User: The target is a stress-response A/B barrel domain-containing protein from Bacillota, and the binder is an antibody Fv with heavy chain H: and light chain L:, each numbered sequentially.
Target: MKHLIIVKFKENVWARESEASREMLADIREIFDRTQQIEGVHTVNIYENVTPRPNRHDLMIEMEMDPEALPVYDASAAHQEWKAKYGDAIQSKTIFDYE
Starting binder: VH: QVQLVQSGAEVKKPGSSVKVSCKASGGTSKEYTISWVRQAPGQGLEWMGWILLGYGGTNYAQKFQGRVIITADESSNTAYMELNSLKSEDTAVYYCAKFARVYNEYSGRSSLVGLGIWGQGTMVTVSS VL: DIVLTQTPLSLPVSLGDQASISCRSSQSYVDSAGNIEVHWYLQKPGQSPKLLIYKVSNRLSGVPDRFSGSGSGTDFTLKISRVEAEDLGVYFCSQRDKKFHRTFGAGTKLELK

The predicted pose of the binder on its target:
Amino acid sequence: MKHLIIVKFKENVWARESEASREMLADIREIFDRTQQIEGVHTVNIYENVTPRPNRHDLMIEMEMDPEALPVYDASAAHQEWKAKYGDAIQSKTIFDYE
Amino acid sequence: QVQLVQSGAEVKKPGSSVKVSCKASGGTSKEYTISWVRQAPGQGLEWMGWILLGYGGTNYAQKFQGRVIITADESSNTAYMELNSLKSEDTAVYYCAKFARVYNEYSGRSSLVGLGIWGQGTMVTVSS
Amino acid sequence: DIVLTQTPLSLPVSLGDQASISCRSSQSYVDSAGNIEVHWYLQKPGQSPKLLIYKVSNRLSGVPDRFSGSGSGTDFTLKISRVEAEDLGVYFCSQRDKKFHRTFGAGTKLELK
């Protein structure tokens, strides 16, 4: 299963070229890299939007996992840290799960 | 690089409980799984359950559900296995173990494989 | 839970012999990444188990190439092309199910003669 987390940050939070956003991405990457310690989480990739056009989100986090790992991930310290650090900074979040 | 050191041998009476400790050292990750596996004298291996350190989530083998409690103290990197209502059949060596990780240099990723790091074992004897 | 049946339970050999150990599971399991979570362990007398082969056929780093694993579905085999004294002990197969529960075979004792 692919678990996609597609996010758009609030106004003035994310600017791809900015040093602050580069540091923020590095922190998000470290948080999600730790999810690979969960049995059944196979890969984690983070993709940035590269097209500066309307109707785009900022990041896509792609997790490949066994479906049975999703509740373990939901309760994980990495997931709680993601929500605690960045939950209030997110304007829009879309979850998409596929095979 | 990770080492697992367990508490010493214990002698227990039937109906009592035992709590075995497993201290992890030498690792850099804050979030990983510790499994517990037991072996009765002259017998095979039985997986009892695991705990995911970092948030305390547990998974128990059906045979031990309701009798085993696996916990952790993150400040000391120590996992605990408590087995209640002991019987003579619970006489065994109790191991803690951690998954091995294999790094794929072509993809830059690692994956968890079988139990590659084991503690030295803790003998628990249950006798009347 | 998945039941693993190992055969034989005792395997007498001379040094230099080829050894073959079978592990049959009560049900197949393949994870979402296509892995078959069948592993092989060696336990020498007085020691903790050691992982040898992971995911059917992959040797862990430091395991000699005389060890090979194979299989699919419910039938798995560990082979030792030329048994050495350090290979003596009890071999266990293990399998994980979709709920992350794991079971072990009863073991195969590899012993001289």
All structures here are models, and every effect on binding is a computed estimate that no experiment has tested. The starting binder is the first template. Step one pairs H:L112F with L:D31Y. What do the old residues do?

Model: H:Leu112, in CDR-H3, packs against target Gln37. L:Asp31, in CDR-L1, sits near target Asp66, a like charge. The pair is predicted to diminish binding by a wide margin, so the template stays. The model finds no reliable placement for either new side chain, so the contacts cannot explain the loss or divide it between the edits.

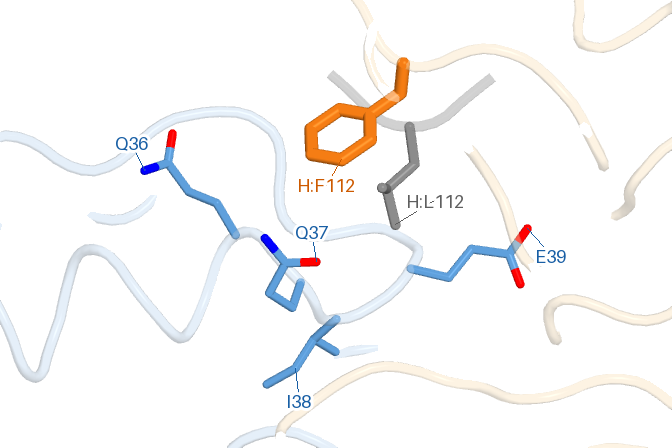
H:L112F, with the old side chain in gray, the new one in orange and target Gln36, Gln37, Ile38 and Glu39 in blue; the variant is laid onto the earlier design's pose. These views use one predicted model apiece and draw its polar contacts as dashes; the text counts only contacts that most of the models share.

User: Next, from the same template, come H:E31D and H:F99L.

Model: H:Glu31, in CDR-H1, forms a salt bridge with target Arg34, and its side chain hydrogen-bonds to the backbone of target Ala77 while packing on that residue. H:Phe99, in CDR-H3, packs on target Glu39. Together the edits bring a plain predicted gain and become the template. H:Asp31 keeps the salt bridge and now also reaches target Ala78, both by packing and by a hydrogen bond to its backbone. H:Leu99 still packs on Glu39. The shorter acid may suit this spot better, but this step cannot separate the two edits.

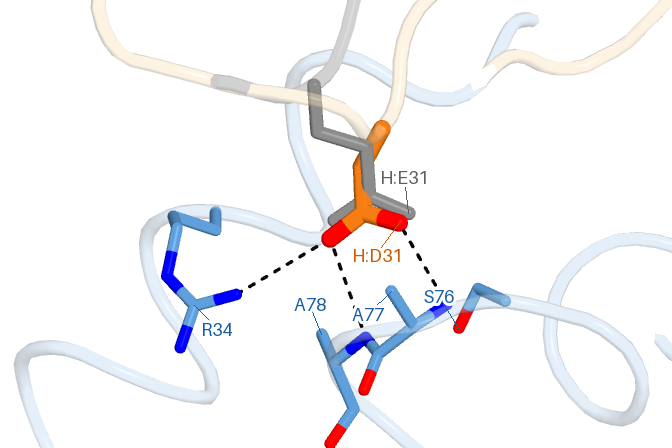
H:E31D beside target Arg34, Ser76, Ala77 and Ala78.

User: Now a single edit, H:Y55G. What would be given up?

Model: A large aromatic side chain in CDR-H2 that packs on target Ala75, Ser76 and Gln80. Even so, predicted binding is improved, plainly, and H:Gly55 is carried forward. Glycine makes only light contact with Ala75, Ser76 and Ala77. The likely reading is that the tyrosine's bulk costs more here than its contacts return.

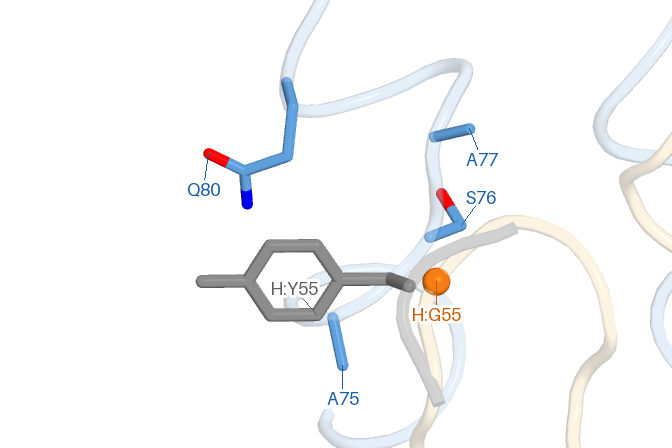
H:Y55G beside target Ala75, Ser76, Ala77 and Gln80.

User: On that template, consider H:Y32W, one aromatic for another.

Model: H:Tyr32, in CDR-H1, only grazes target Gln37. Predicted binding is essentially unchanged, and the template keeps its tyrosine. H:Trp32 does pack on Gln37, and H:Leu52 picks up target Val72, but H:Asp31 loses its hydrogen bond to the Ala77 backbone and its packing on Ala78. These gains and losses may roughly cancel.

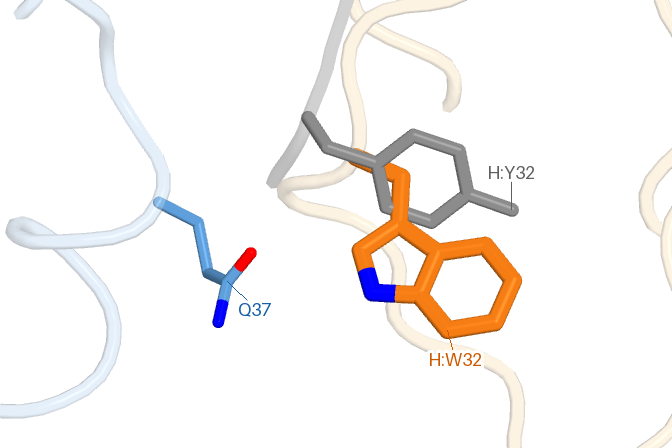
H:Y32W beside target Gln37.

User: The next step combines four edits: H:S110K, H:L112I, L:N35D and L:K99V.

Model: Only H:Leu112 is well engaged beforehand, packing on target Gln37, Ile38 and Glu39. H:Ser110 and L:Asn35 lightly touch target His42, and L:Lys99 has no steady contact. The set is favored by the calculation, a plain gain, and all four edits enter the template. H:Ile112 keeps the same three neighbors, H:Lys110 and L:Asp35 hold no steady contact, and L:Val99 brushes target Glu68. Elsewhere, H:Lys30 gains a backbone hydrogen bond to Gln37 and packs on Ala77, while H:Tyr32 now packs on Gln37. Which edit is responsible remains open.

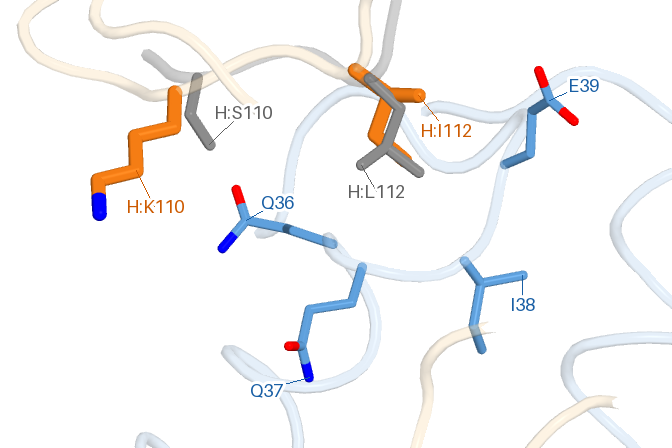
H:L112I and H:S110K beside target Gln36, Gln37, Ile38 and Glu39.

User: Then H:K30R together with L:R96Y?

Model: H:Lys30 has the Gln37 and Ala77 contacts just described. L:Arg96, in CDR-L3, packs on target Glu39 and forms salt bridges with Glu39 and Asp66. The calculation shows a large predicted loss, and the template stands. Neither new residue holds a steady contact with the target. Tyrosine carries no positive charge to pair with those two acids, which probably contributes, though the lysine change could matter too.

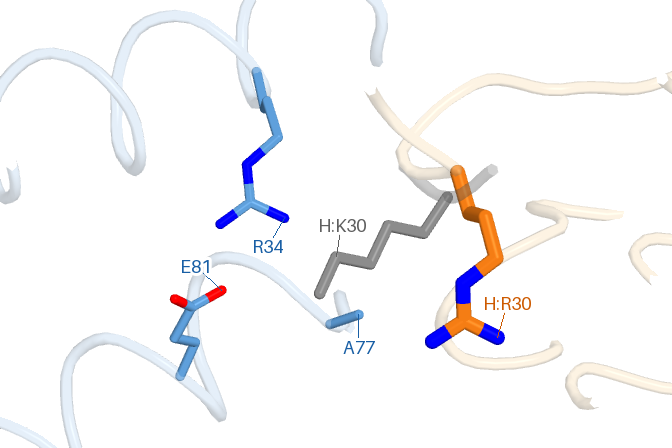
H:K30R beside target Arg34, Ala77 and Glu81.

User: Four edits again: H:L52W, H:I112V, L:Y29R and L:F100Y.

Model: H:Leu52 packs on target Ser76, and H:Ile112 on Gln37, Ile38 and Glu39. L:Tyr29 lightly touches Asp66, while L:Phe100 packs on Glu39, Gly40, Glu68 and Ala69. The combination is strongly disfavored by the calculation and is dropped. With no dependable placement for any of the four new side chains, the cause cannot be assigned.

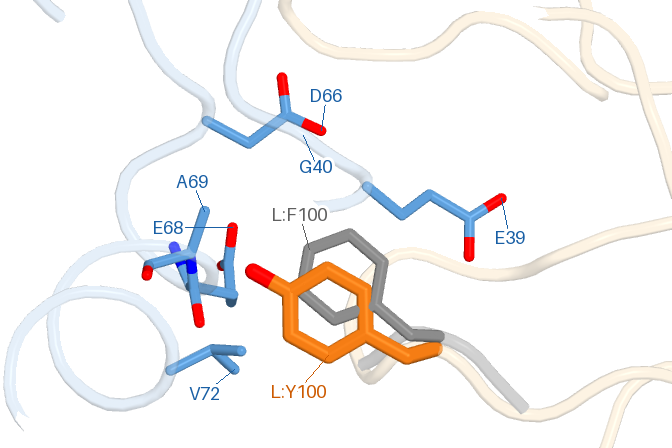
L:F100Y, laid onto the earlier design's pose, beside target Glu39, Gly40, Asp66, Glu68, Ala69 and Val72.

User: Position 55 returns with H:G55I. Does a greasy side chain have something to offer where glycine makes so little contact?

Model: It does make contact: H:Ile55 packs on target Ala75, Ser76, Ala77 and Gln80. Yet the edit is predicted to diminish binding severely, and H:Gly55 stays. H:Tyr32 also loses its packing on Gln37. Together with the earlier tyrosine result, this suggests that added bulk is poorly tolerated here, even when it touches more of the target.

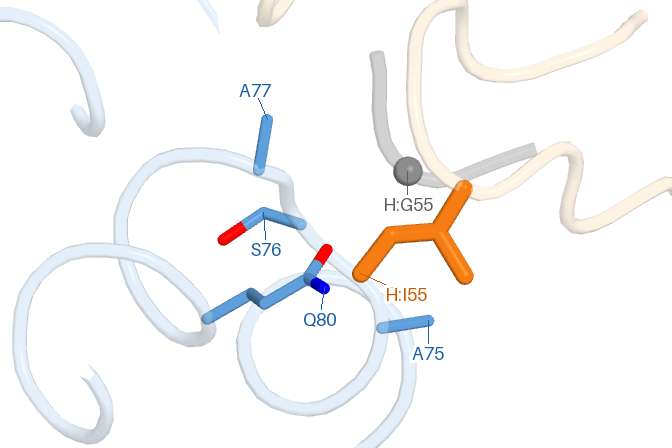
H:G55I beside target Ala75, Ser76, Ala77 and Gln80.

User: What about H:Y32L, removing the aromatic ring that packs on target Gln37?

Model: Predicted binding is reduced, a plain loss, and the template is kept. H:Leu32 hardly reaches Gln37. Nearby, H:Lys30 shifts its packing from Ala77 to Arg34, and H:Asp31 no longer packs on Ala78. Since tryptophan held level here, a broad aromatic side chain probably matters at this position.

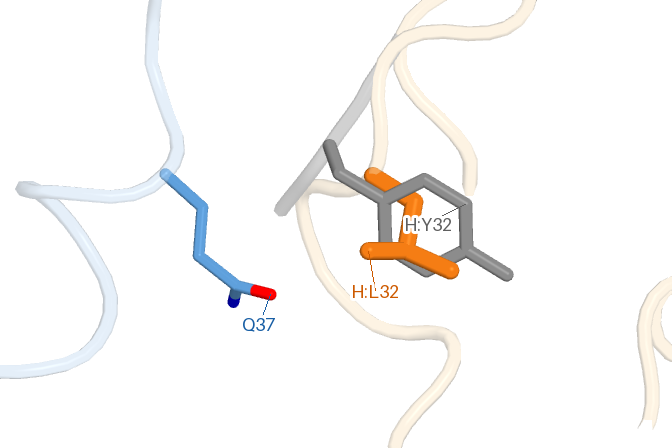
H:Y32L beside target Gln37.

User: Next is H:T28L, also in CDR-H1.

Model: H:Thr28 hydrogen-bonds to target Gln37. Leucine cannot make that bond with its side chain, and H:Leu28 has no steady target contact; H:Tyr32 loses its packing on Gln37 as well. Still, the calculation sees about the same binding, and the template is left alone. The threonine's hydrogen bond seems to count for little in the prediction.

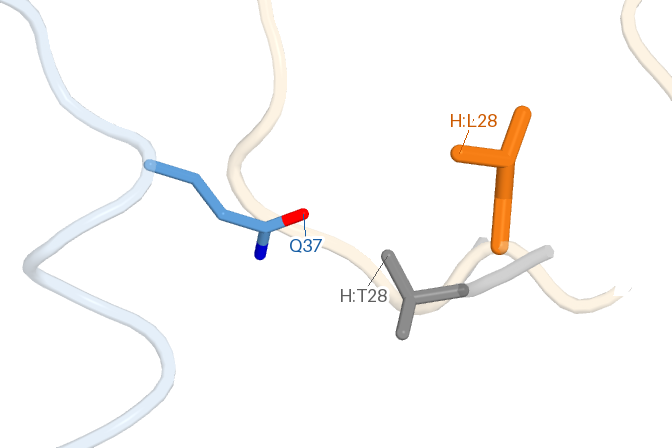
H:T28L beside target Gln37.

User: Now H:T28K, H:L52F, H:G54A and H:R109S in one step.

Model: H:Thr28 has its Gln37 hydrogen bond, H:Leu52 packs on Ser76, H:Gly54 only skims Ala77, and H:Arg109 packs on target Thr43 and hydrogen-bonds to Asn45. The outcome is a plain predicted loss, so none is adopted. H:Phe52 gains packing on Ile38 and Val72, and H:Ala54 remains a light contact. H:Lys28 and H:Ser109 hold nothing steady, and H:Asp31 loses its salt bridge with Arg34. Losing the long, charged arginine may hurt, but the edits are not separated.

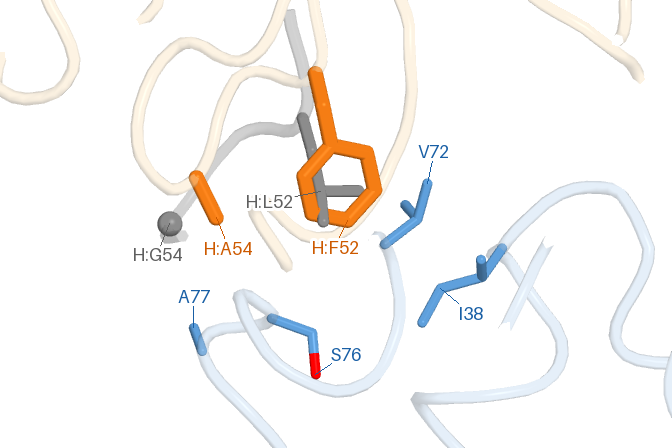
H:L52F and H:G54A beside target Ile38, Val72, Ser76 and Ala77.

User: H:D31I with H:I112L would take the charge out of position 31. What follows?

Model: H:Asp31 has its salt bridge with Arg34, hydrogen bonds to the backbones of Ala77 and Ala78, and packing on all three; H:Ile112 packs on Gln37, Ile38 and Glu39. A large predicted loss follows, and the template holds. The whole binding pose changes: H:Ile31 now packs on Gln37 and makes backbone-to-backbone hydrogen bonds with Gln37 and Glu39, while H:Leu112 moves toward Glu39, Gly40, Asp66 and Glu68. Isoleucine cannot pair with Arg34, which may help explain why the original pose is lost.

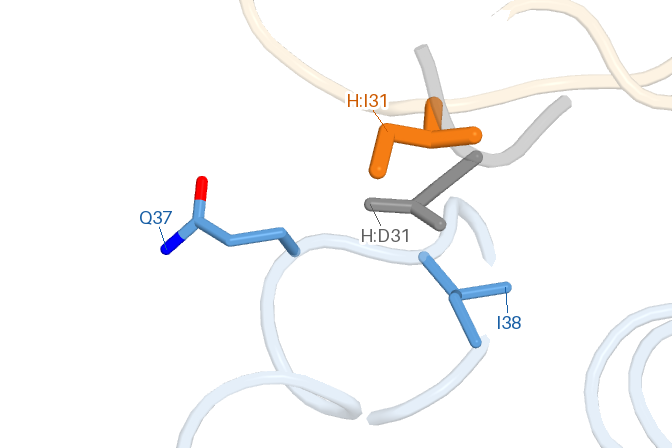
H:D31I, with the old binder laid onto the new pose, beside target Gln37 and Ile38.

User: Leucine at 112 comes up again, this time with H:G57P.

Model: H:Gly57 has no steady target contact, and H:Ile112 has its usual three neighbors. Predicted binding is level with the template, which is retained. H:Pro57 packs on Val72 and Ala75, and H:Leu112 keeps Gln37, Ile38 and Glu39, while H:Arg101 loses its packing on Gln37. Leucine and isoleucine are similar in size and greasiness, so they may be nearly interchangeable here.

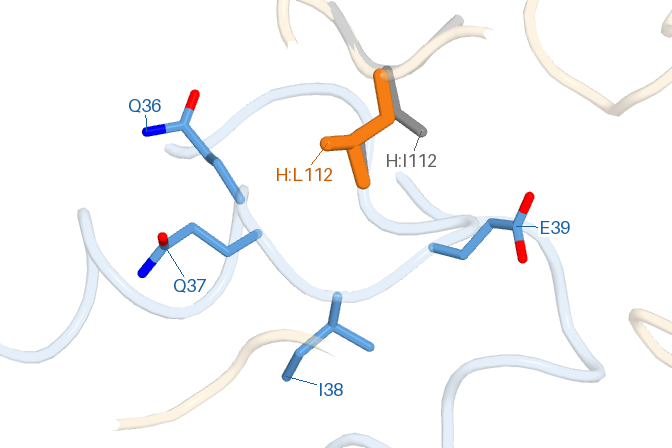
H:I112L beside target Gln36, Gln37, Ile38 and Glu39.

User: The next set is H:K30E, H:G55Q, L:Y29K and L:D31F.

Model: H:Lys30 contacts Gln37 and Ala77, H:Gly55 lightly touches Ala75, Ser76 and Ala77, L:Tyr29 grazes Asp66, and L:Asp31 lies near that same acid. Binding is predicted to fall sharply, and the set is rejected. No new side chain is placed with confidence, so the contacts give no explanation.

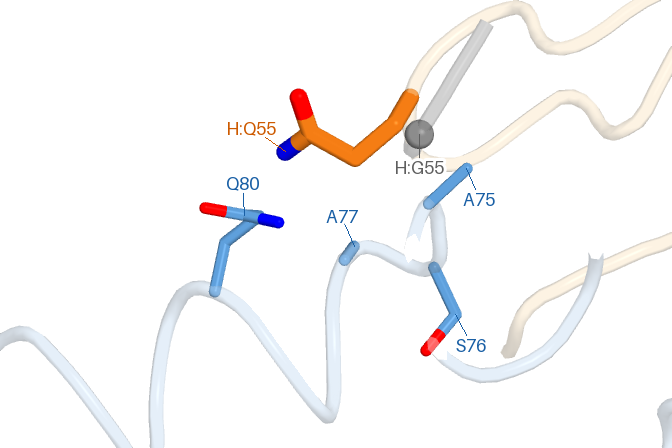
H:G55Q beside target Ala75, Ser76, Ala77 and Gln80.

User: H:D31E alone would restore the starting residue at position 31. Does one extra carbon matter?

Model: By the calculation, greatly: this is a large predicted loss, and H:Asp31 remains. H:Glu31 keeps the Arg34 salt bridge, the packing on Ala77 and Ala78, and a hydrogen bond to the Ala78 backbone, but not the one to Ala77. H:Lys30 and H:Tyr32 also lose their contacts with Gln37 and Ala77. The longer side chain probably fits less well among these neighbors, though the change in contacts looks modest for so large an effect.

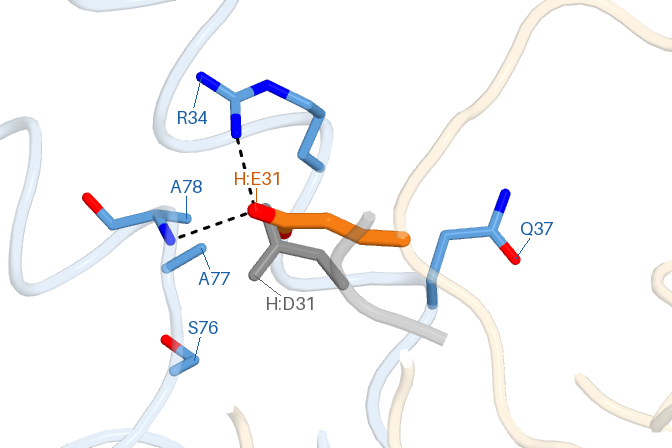
H:D31E beside target Arg34, Gln37, Ser76, Ala77 and Ala78.

User: And H:L53V with H:S107T?

Model: Neither old residue has a steady target contact, and neither replacement gains one. Predicted binding is unchanged, so the template stays. H:Asp31 loses its salt bridge in this model and H:Tyr32 its packing, without a matching penalty. Small swaps away from the target would be expected to do little.

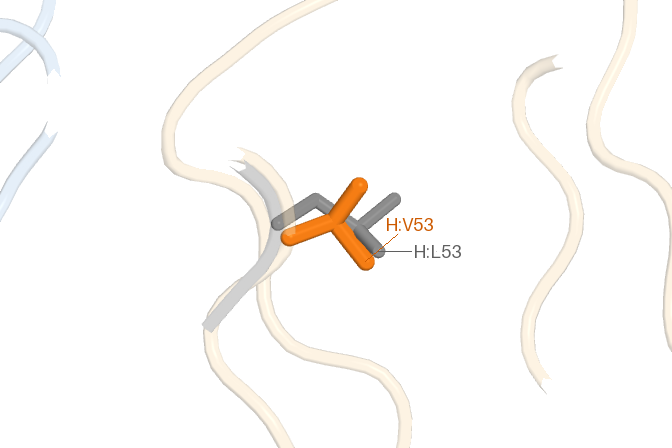
H:L53V, with no target residue close enough to be drawn.

User: Which design is the overall best, then?

Model: The template formed by the four-edit step with H:L112I. It carries H:E31D, H:Y55G, H:F99L, H:S110K, H:L112I, L:N35D and L:K99V, and its predicted gain over the starting binder is large.
Final binder: VH: QVQLVQSGAEVKKPGSSVKVSCKASGGTSKDYTISWVRQAPGQGLEWMGWILLGGGGTNYAQKFQGRVIITADESSNTAYMELNSLKSEDTAVYYCAKLARVYNEYSGRKSIVGLGIWGQGTMVTVSS VL: DIVLTQTPLSLPVSLGDQASISCRSSQSYVDSAGDIEVHWYLQKPGQSPKLLIYKVSNRLSGVPDRFSGSGSGTDFTLKISRVEAEDLGVYFCSQRDKVFHRTFGAGTKLELK

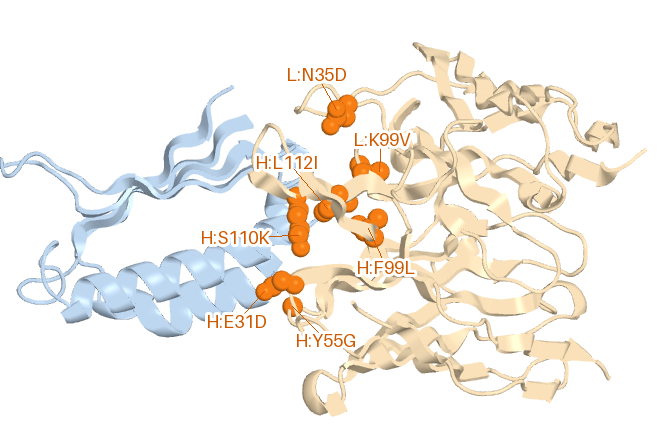
The whole final complex, with the target in pale blue, the binder in pale orange and the side chains that differ from the start as orange spheres.

User: What does this target want from a binder?

Model: The predictions favor a short acid at H:31, beside target Arg34 and the backbones of Ala77 and Ala78. Glutamate alone is much worse there, and isoleucine fails in a pair. At H:55 they favor glycine: tyrosine is worse, isoleucine much worse, and glutamine appears only in a failed set. More contact is therefore not always better.

H:32 calls for an aromatic side chain over Gln37, with tyrosine and tryptophan level and leucine weaker. H:112 suits isoleucine or leucine against Gln37, Ile38 and Glu39; phenylalanine and valine appear only in failed combinations, so their own effects are unknown.

On the light chain, L:Arg96 faces the acids Glu39 and Asp66, and L:Arg102 also pairs with Glu39. Keeping positive charge there is sensible, though the loss of L:Arg96 was tested only alongside another edit. L:Ser32 hydrogen-bonds around His42, Met65 and Asp66, and L:Phe100 packs on Glu39, Gly40, Glu68 and Ala69. L:Ser32 was never varied, and L:Phe100 only within a failed set, so keeping both is a cautious choice rather than a tested rule.